# Design review: a minibinder against a thioredoxin-dependent peroxiredoxin

The binder covered a surface made mostly of loops on a thioredoxin-dependent peroxiredoxin from Acidobacteriota. A hydrophobic loop of methionine, proline and valine lay beside a more polar stretch leading into a helix, with lysines and an arginine nearby.

Target sequence: MLFAAALAALSLSAAGLKPGMAAPSFSAQDQNGRTVKLADFAGKSTVVLYFYPKDDTPGCTKEACSLRDGFAAIQAKGAVILGVSADDVASHAAFAEKYHLPFPILADPGHAIIDAYGVRMPVMGIAKRVTFIIGRDGVIREILSDVKAAEHDQQVLKALASL

Starting binder, a helical design of 75 residues: MSDEELMRLLQAAALEMEEMVERMRRQGMSIPDMRRELEALRRRYEDIPSEDFDDLADVALDRLREEERRRRRRR

The predicted pose of the binder on its target:
């Protein structure tokens, strides 16, 4: 009974990540055409990897601006911020320039990162709004799935403080 | 509302928005027409948080804007 329910839950969440699991690796270009890999931060920084639906929409702009405004405090906790959406490099470049975003946003138009992290919406080819906190050892420490866009820097800082 | 229930509502709304974009592409309808239809859809999906609905709606509007750009090139 308990084992059957647990197996069904694991089967449904086969692509679903949990704290304590290794974060899937990735390699993608940021808004400046530079290649960013998860491995670049191994042993060096906690990674705040946030997924969002689409550049330059009201909710996604609010979230990015919140993280921009909290950027110095997040860095002071030993963390870097990486954004991910299915938009291409050119879209990211325009978005980052328009709102002065100081962190890399990774282009994932092929959905390789989005699918590896299990955050793809079933329709429209966009990512769900979810944030992963990944330790310096590459292990997922926390997953923030109830994102409050205008306050997301505070949600991230709270998660970082509890590490 | 559970994350699973929210996801089902978002999927249903997104499918309607995709059908709306396709219809408007065929009929040559305008961005203001699309906005009016999206507001009617919002009322049918009022349990979806505004930010989540807006994210989907903005993707749908962007698709129609791209179609208008393509039609101008073919003129």
């Amino acid at each position: 009974m308990l084992f059957a329910a647990a197996l069904a839950a694991l089967s449904l969440s086969a692509a679903g990540l949990k704290p304590g699991m290794a974060a899937p690796s990735f390699s993608a270009q940021d808004q400046n055409g530079r290649t960013v890999k998860l491995a670049d931060f191994a042993g060096k920084s906690t990674v705040v990897l946030y997924f969002y639906p689409k550049d330059d929409t009201p909710g996604c702009t609010k979230e990015a601006c919140s993280l921009r405004d909290g950027f110095a405090a997040i860095q002071a906790k030993g963390a870097v911020i990486l954004g991910v959406s299915a938009d291409d490099v050119a879209s990211h470049a325009a978005f980052a320039e328009k709102y002065h975003l100081p962190f890399p946003i990774l282009a994932d138009p092929g959905h390789a990162i989005i699918d590896a992290y299990g955050v793809r919406m079933p329709v429209m080819g966009i990512a769900k709004r979810v944030t992963f906190i990944i330790g310096r050892d590459g292990v997922i420490r926390e997953i923030l799935s109830d994102v409050k866009a205008a306050e997301h820097d505070q949600q991230v800082l709270k998660a970082l403080a509890s590490l | 509302m559970s994350d699973e229930e929210l996801m089902r509502l978002l999927q249903a709304a997104a499918l309607e928005m995709e059908e709306m974009v396709e219809r408007m592409r065929r009929q040559g309808m305008s961005i203001p027409d699309m906005r009016r239809e999206l507001e009617a859809l919002r009322r049918r999906y009022e349990d979806i948080p505004s930010e989540d609905f807006d994210d989907l709606a903005d993707v749908a509007l962007d698709r129609l804007r791209e179609e208008e750009r393509r039609r101008r090139r073919r003129r």

All structures and binding outcomes here were predicted by computer, and none was measured.

At the start, binder helix 1 lay along the target's hydrophobic loop, M121 to M124. Helix 3 also reached target M124 and formed salt bridges with target K54, K62 and R129. Each trial was made from the current lead, the best design up to that point, and compared with it.

## Trial 1: V59L

V59L, in helix 3, was predicted to be harmful and was dropped. Leucine touched target K54, M124 and I126, as valine had. Neighboring contacts rearranged, however, and binder E51 lost its salt bridge to target K62. The longer side chain may have altered how the helix sat.

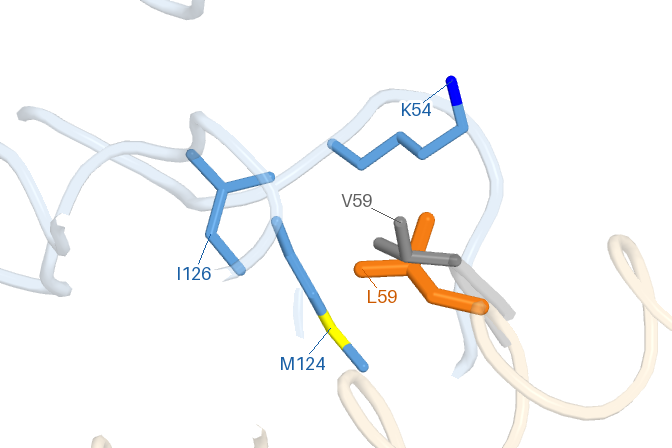
V59L beside target K54, M124 and I126, with the old side chain gray, the new one orange and target residues blue. Only one of the repeated predictions is pictured each time, with dashes for its possible hydrogen bonds; some don't hold up in repeat predictions, and the text doesn't count them.

## Trial 2: D54A

Predicted to be helpful, D54A entered the current lead. The aspartate in helix 3 had no steady partner, whereas alanine rested against target P58, a ring suited to a small nonpolar neighbor. Binder D55 also gained contact with target T57 and G59 and a hydrogen bond to the target C60 backbone. These gains apparently outweighed helix 1 contacts lost at target V123 and M124.

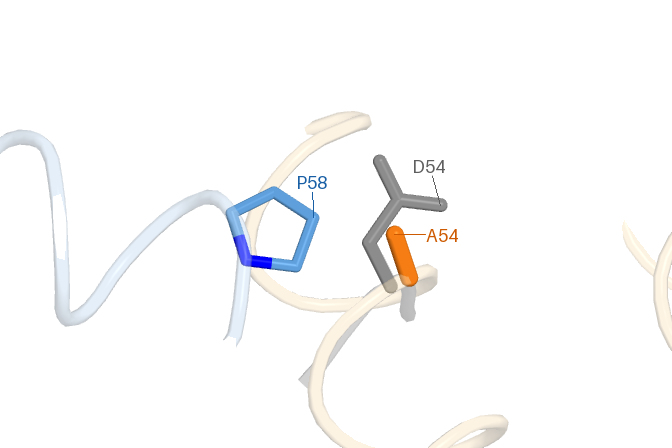
D54A with target P58.

## Trial 3: E18R + V21A

The helix 1 pair E18R + V21A was predicted to be harmful and was not kept. Glutamate had lain against target M124, while arginine met target V123 and hydrogen-bonded to its backbone. Binder position 21 had no steady target contact in either form. Either the switch of partners or an effect of alanine within the binder could have been responsible.

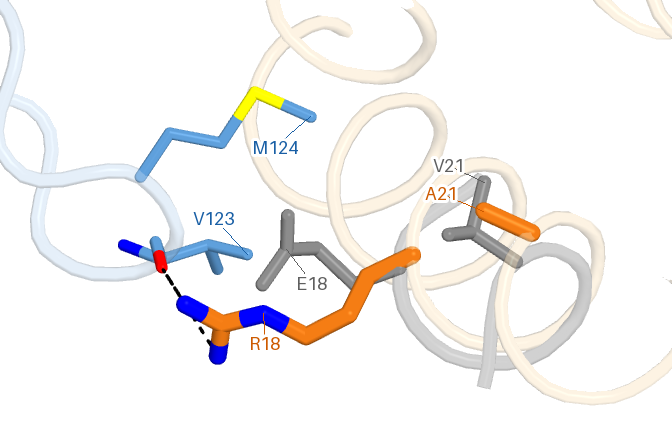
E18R + V21A with target V123 and M124.

## Trial 4: A14M

A14M was rejected, as it was predicted to be very harmful. Alanine in helix 1 had sat against target V123 and M124, and methionine kept both while adding target M121. The extra contact brought no benefit, which suggested that the helix lay too close to the loop to hold a long side chain comfortably here.

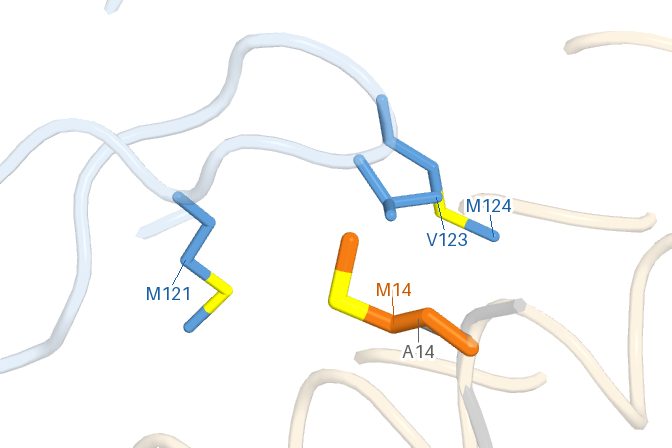
A14M with target M121, V123 and M124.

## Trial 5: D3R + E4Y + Q11I + D62W

Together, D3R + E4Y + Q11I + D62W were predicted to be harmful, and the current lead stood. In helix 1, R3 lost the aspartate's hydrogen bond to target S145 and its contact with target D146. Binder position 4 stayed off the interface, and I11 touched target P122 as glutamine had.

In helix 3, W62 still met target K54 but could not form the salt bridge. The binder also shifted, losing salt bridges to target K62 and R129. The lost polar contacts were a plausible cause, though no single change could be blamed.

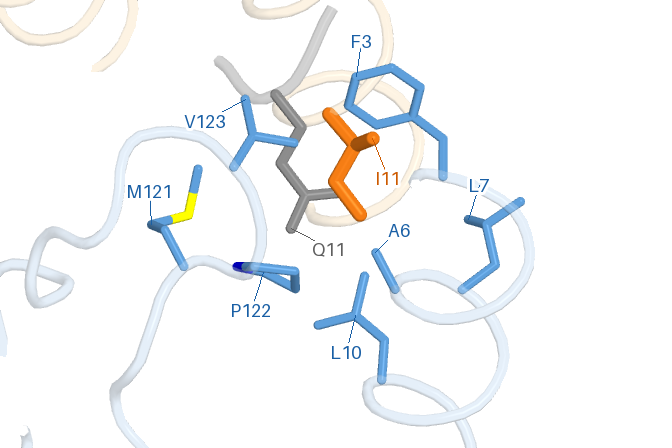
Q11I with nearby target residues, including M121, P122 and V123.

## Trial 6: D62R

The charge reversal D62R was predicted to be helpful and was carried forward. It exchanged the salt bridge with target K54 for hydrogen bonds to the backbone of target D55 and D56. Arginine is long and can donate hydrogen bonds to backbone carbonyls, which probably suited this loop. Binder L10 and L56 also gained contact with target M121.

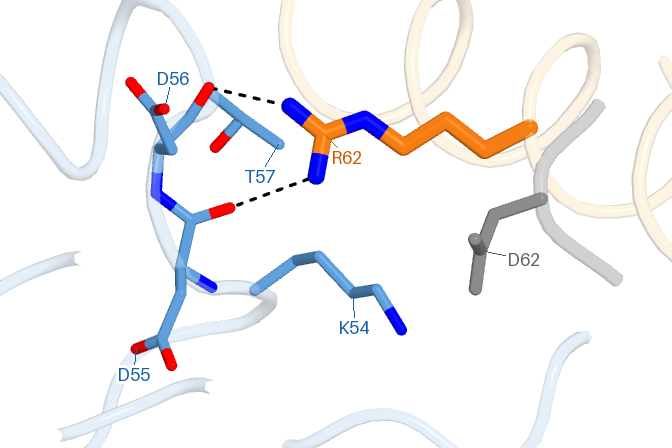
D62R with target K54, D55, D56 and T57.

## Trial 7: L10M + Q11E + E51Y + D58A

L10M + Q11E + E51Y + D58A was predicted to be helpful as a set, and all four changes were kept. In helix 1, M10 preserved the contact with target M121, while E11 touched that residue as well as target P122.

In helix 3, Y51 gave up the salt bridge to target K62 and contact with target A149, lying instead against target G59 and K62. An aromatic ring can rest along a lysine's hydrocarbon stem, which may have compensated. Binder A58 retained target T57 but lost P58. The trial did not separate these contributions.

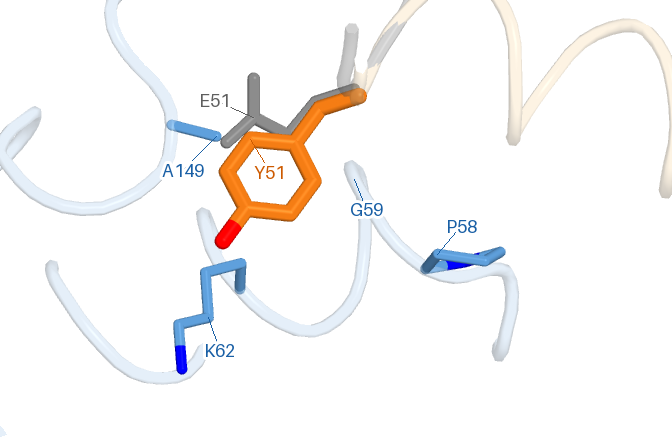
E51Y with target P58, G59, K62 and A149.

## Trial 8: A14R + L15M + D52L + A60T

Predicted to be severely harmful, A14R + L15M + D52L + A60T was discarded. Beforehand, binder A14 had sat against target V123 and M124, binder L15 and A60 had grazed that loop, and binder D52 had paired with target R129. The variant could not be placed reliably, so its contacts were unknown. Crowding at position 14 would agree with the A14M result, but removing the charge at 52 was another possible cause.

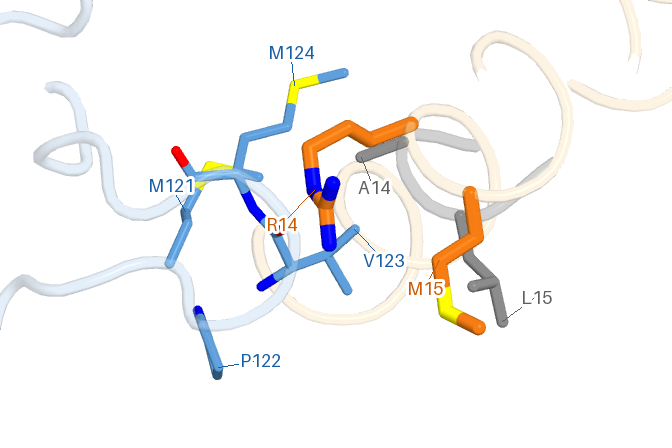
A14R + L15M laid onto the earlier design's pose, with target M121, P122, V123 and M124.

## Trial 9: D3S + E11V + Y51E

D3S + E11V + Y51E was predicted to be strongly harmful and went no further. Binder S3 only brushed target S145, to which aspartate had hydrogen-bonded. V11 kept target P122, but both it and binder M10 lost target M121. Restoring glutamate at binder position 51 left contact with target G59 without recovering the salt bridge to target K62. Contacts thus thinned along both helices, leaving the cause unresolved.

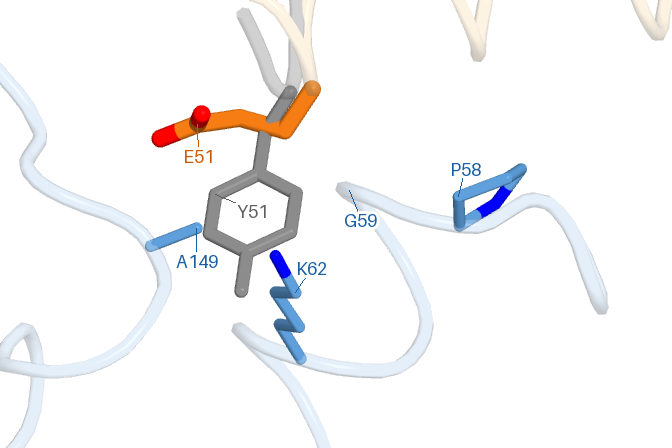
Y51E with target P58, G59, K62 and A149.

## Trial 10: D3S

On its own, D3S was predicted to be very harmful, so the current lead kept aspartate. Serine still hydrogen-bonded to target S145, although the packing against it disappeared. Binder A14 lost target V123, while binder E18 gained it and binder E11 formed a salt bridge with target K128. These mixed shifts did not explain so large a penalty.

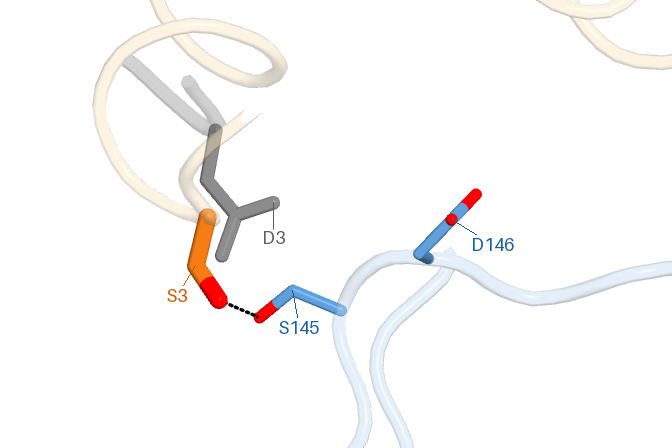
D3S with target S145 and D146.

## Trial 11: A58L

A58L, in helix 3, was predicted to be highly harmful and was set aside. Alanine had rested on target T57, and with leucine no dependable placement of the binder emerged. Since aspartate had also fitted here, the difficulty may have been leucine's nonpolar bulk beside a polar stretch of the target.

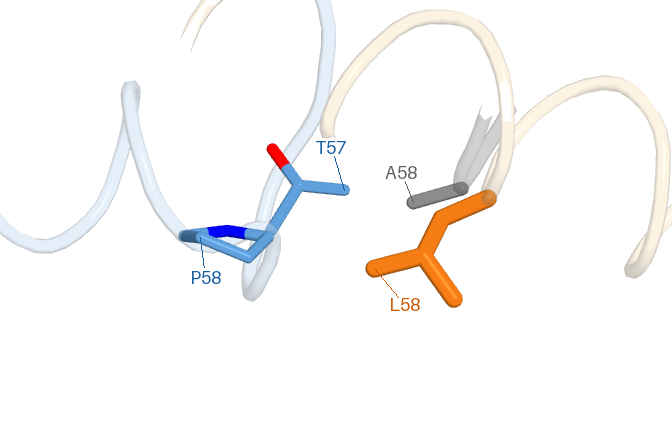
A58L with target T57 and P58.

## Trial 12: M7F + E18M

The helix 1 changes M7F + E18M were predicted to be helpful and joined the current lead. Binder M7 had touched only target K128, whereas phenylalanine also reached target M121 and P122. Binder M18 kept the contact with target M124, replacing a charge beside that residue with a nonpolar chain. Both changes plausibly suited the hydrophobic loop, but neither was tested alone.

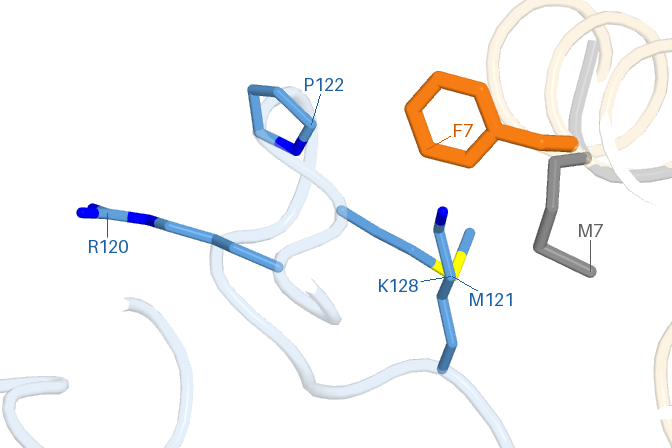
M7F with target R120, M121, P122 and K128.

## Trial 13: L56Y

L56Y was predicted to be harmless but offered no clear gain, and leucine stayed. In helix 3, it had only skimmed target M121, M124 and I126, while tyrosine settled against the latter two. Helix 1 gained contacts around target S145 but lost others, including the hydrogen bond from binder E11 to the target V123 backbone. Gains and losses may have cancelled.

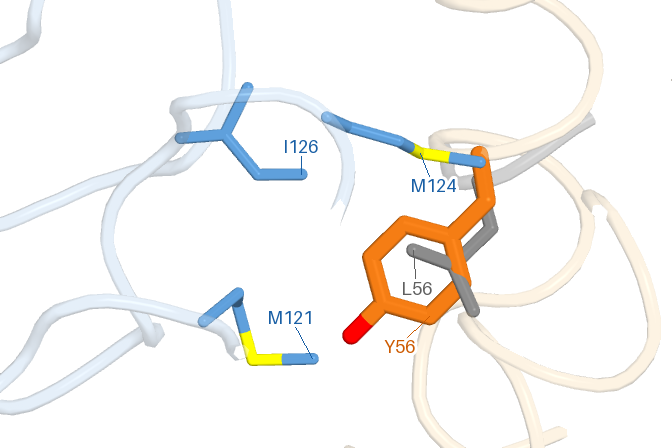
L56Y with target M121, M124 and I126.

## Trial 14: D3S + A12E + A13L

In combination, D3S + A12E + A13L were predicted to be helpful and were adopted. Binder S3 lay against target S145 and hydrogen-bonded to its backbone, and binder E11 gained contact with target P122. Positions 12 and 13 of helix 1 had no steady target contact before or after.

D3S alone had been predicted to be very harmful, so its effect apparently depended on context. E12 and L13, or the F7 and M18 acquired in between, may have adjusted the helix, but the contacts did not settle this.

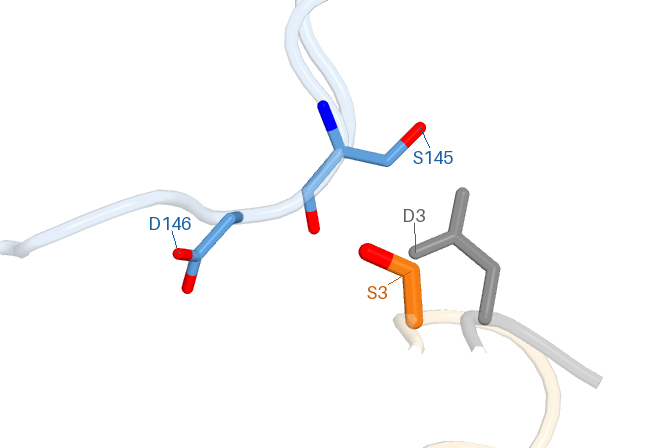
D3S beside target S145 and D146.

## Trial 15: A40G

Predicted to be harmless, A40G left the current lead as it was. Neither residue at this helix 2 position made steady contact with the target. Glycine tends to destabilize helices, but no such cost was evident in the predicted binding.

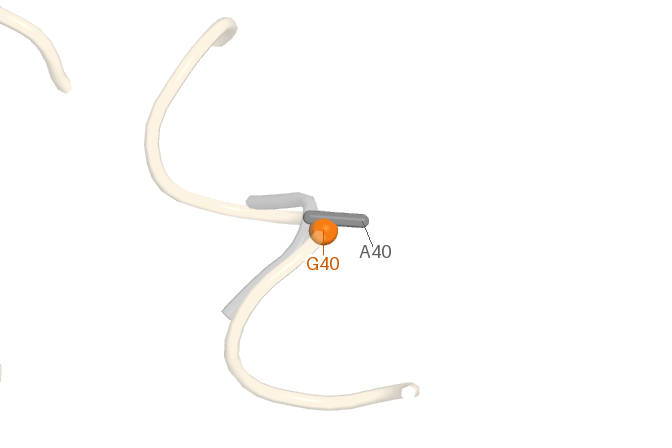
A40G, with no target residue close enough to be drawn.

## Trial 16: R44K + E68M

R44K + E68M was predicted to be essentially neutral and was not retained. The first change preserved a positive charge in helix 2, and the second removed a negative one from helix 3. Neither position engaged the target steadily in either form, which probably explained the lack of effect.

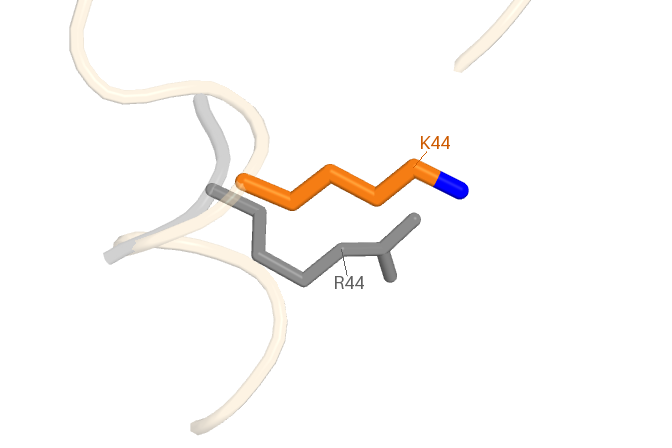
R44K, with no target residue near enough to be shown.

## The resulting design

The best design came from trial 14 and carried D3S + M7F + L10M + Q11E + A12E + A13L + E18M + E51Y + D54A + D58A + D62R. Its predicted binding was far better than that of the starting design, and its interface was modelled with confidence.

Final sequence: MSSEELFRLMEELALEMMEMVERMRRQGMSIPDMRRELEALRRRYEDIPSYDFADLAAVALRRLREEERRRRRRR

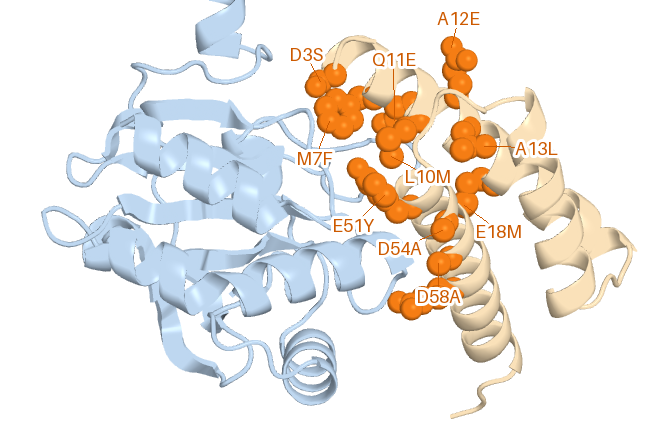
The whole final complex, with the target pale blue, the binder pale orange and side chains that differ from the start as orange spheres.

## What this target wants from a binder

Along helix 1, the predictions favored a largely nonpolar face. Binder M10, A14, L15 and M18 covered the target loop from M121 to M124, F7 met target K128 and V130, and E11 hydrogen-bonded to the target V123 backbone. Binder position 3 supplied a hydrogen bond to target S145, although serine there was favored only alongside other changes.

Along helix 3, single changes supported alanine at 54, against target P58, and arginine at 62, reaching the backbone of target D55 and D56. The favored design also kept acidic binder residues D52 and D55 paired with target R129, with binder D55 hydrogen-bonding to target T57 and the backbone of target G59 and C60. Binder L56, V59 and R63 met target M124. Binder Y51, introduced within a group, ended against target G59 and A149 and hydrogen-bonded to the target V147 backbone.

The predictions disfavored larger nonpolar side chains at closely fitted binder positions: methionine at 14 and leucine at 58 strongly, and leucine at 59 plainly. Changes at 40, 44 and 68, away from the interface, offered nothing. Overall, they favored alanine at 14, 54 and 58 and valine at 59, with nonpolar cover over the hydrophobic loop and polar side chains reaching the target's exposed backbone.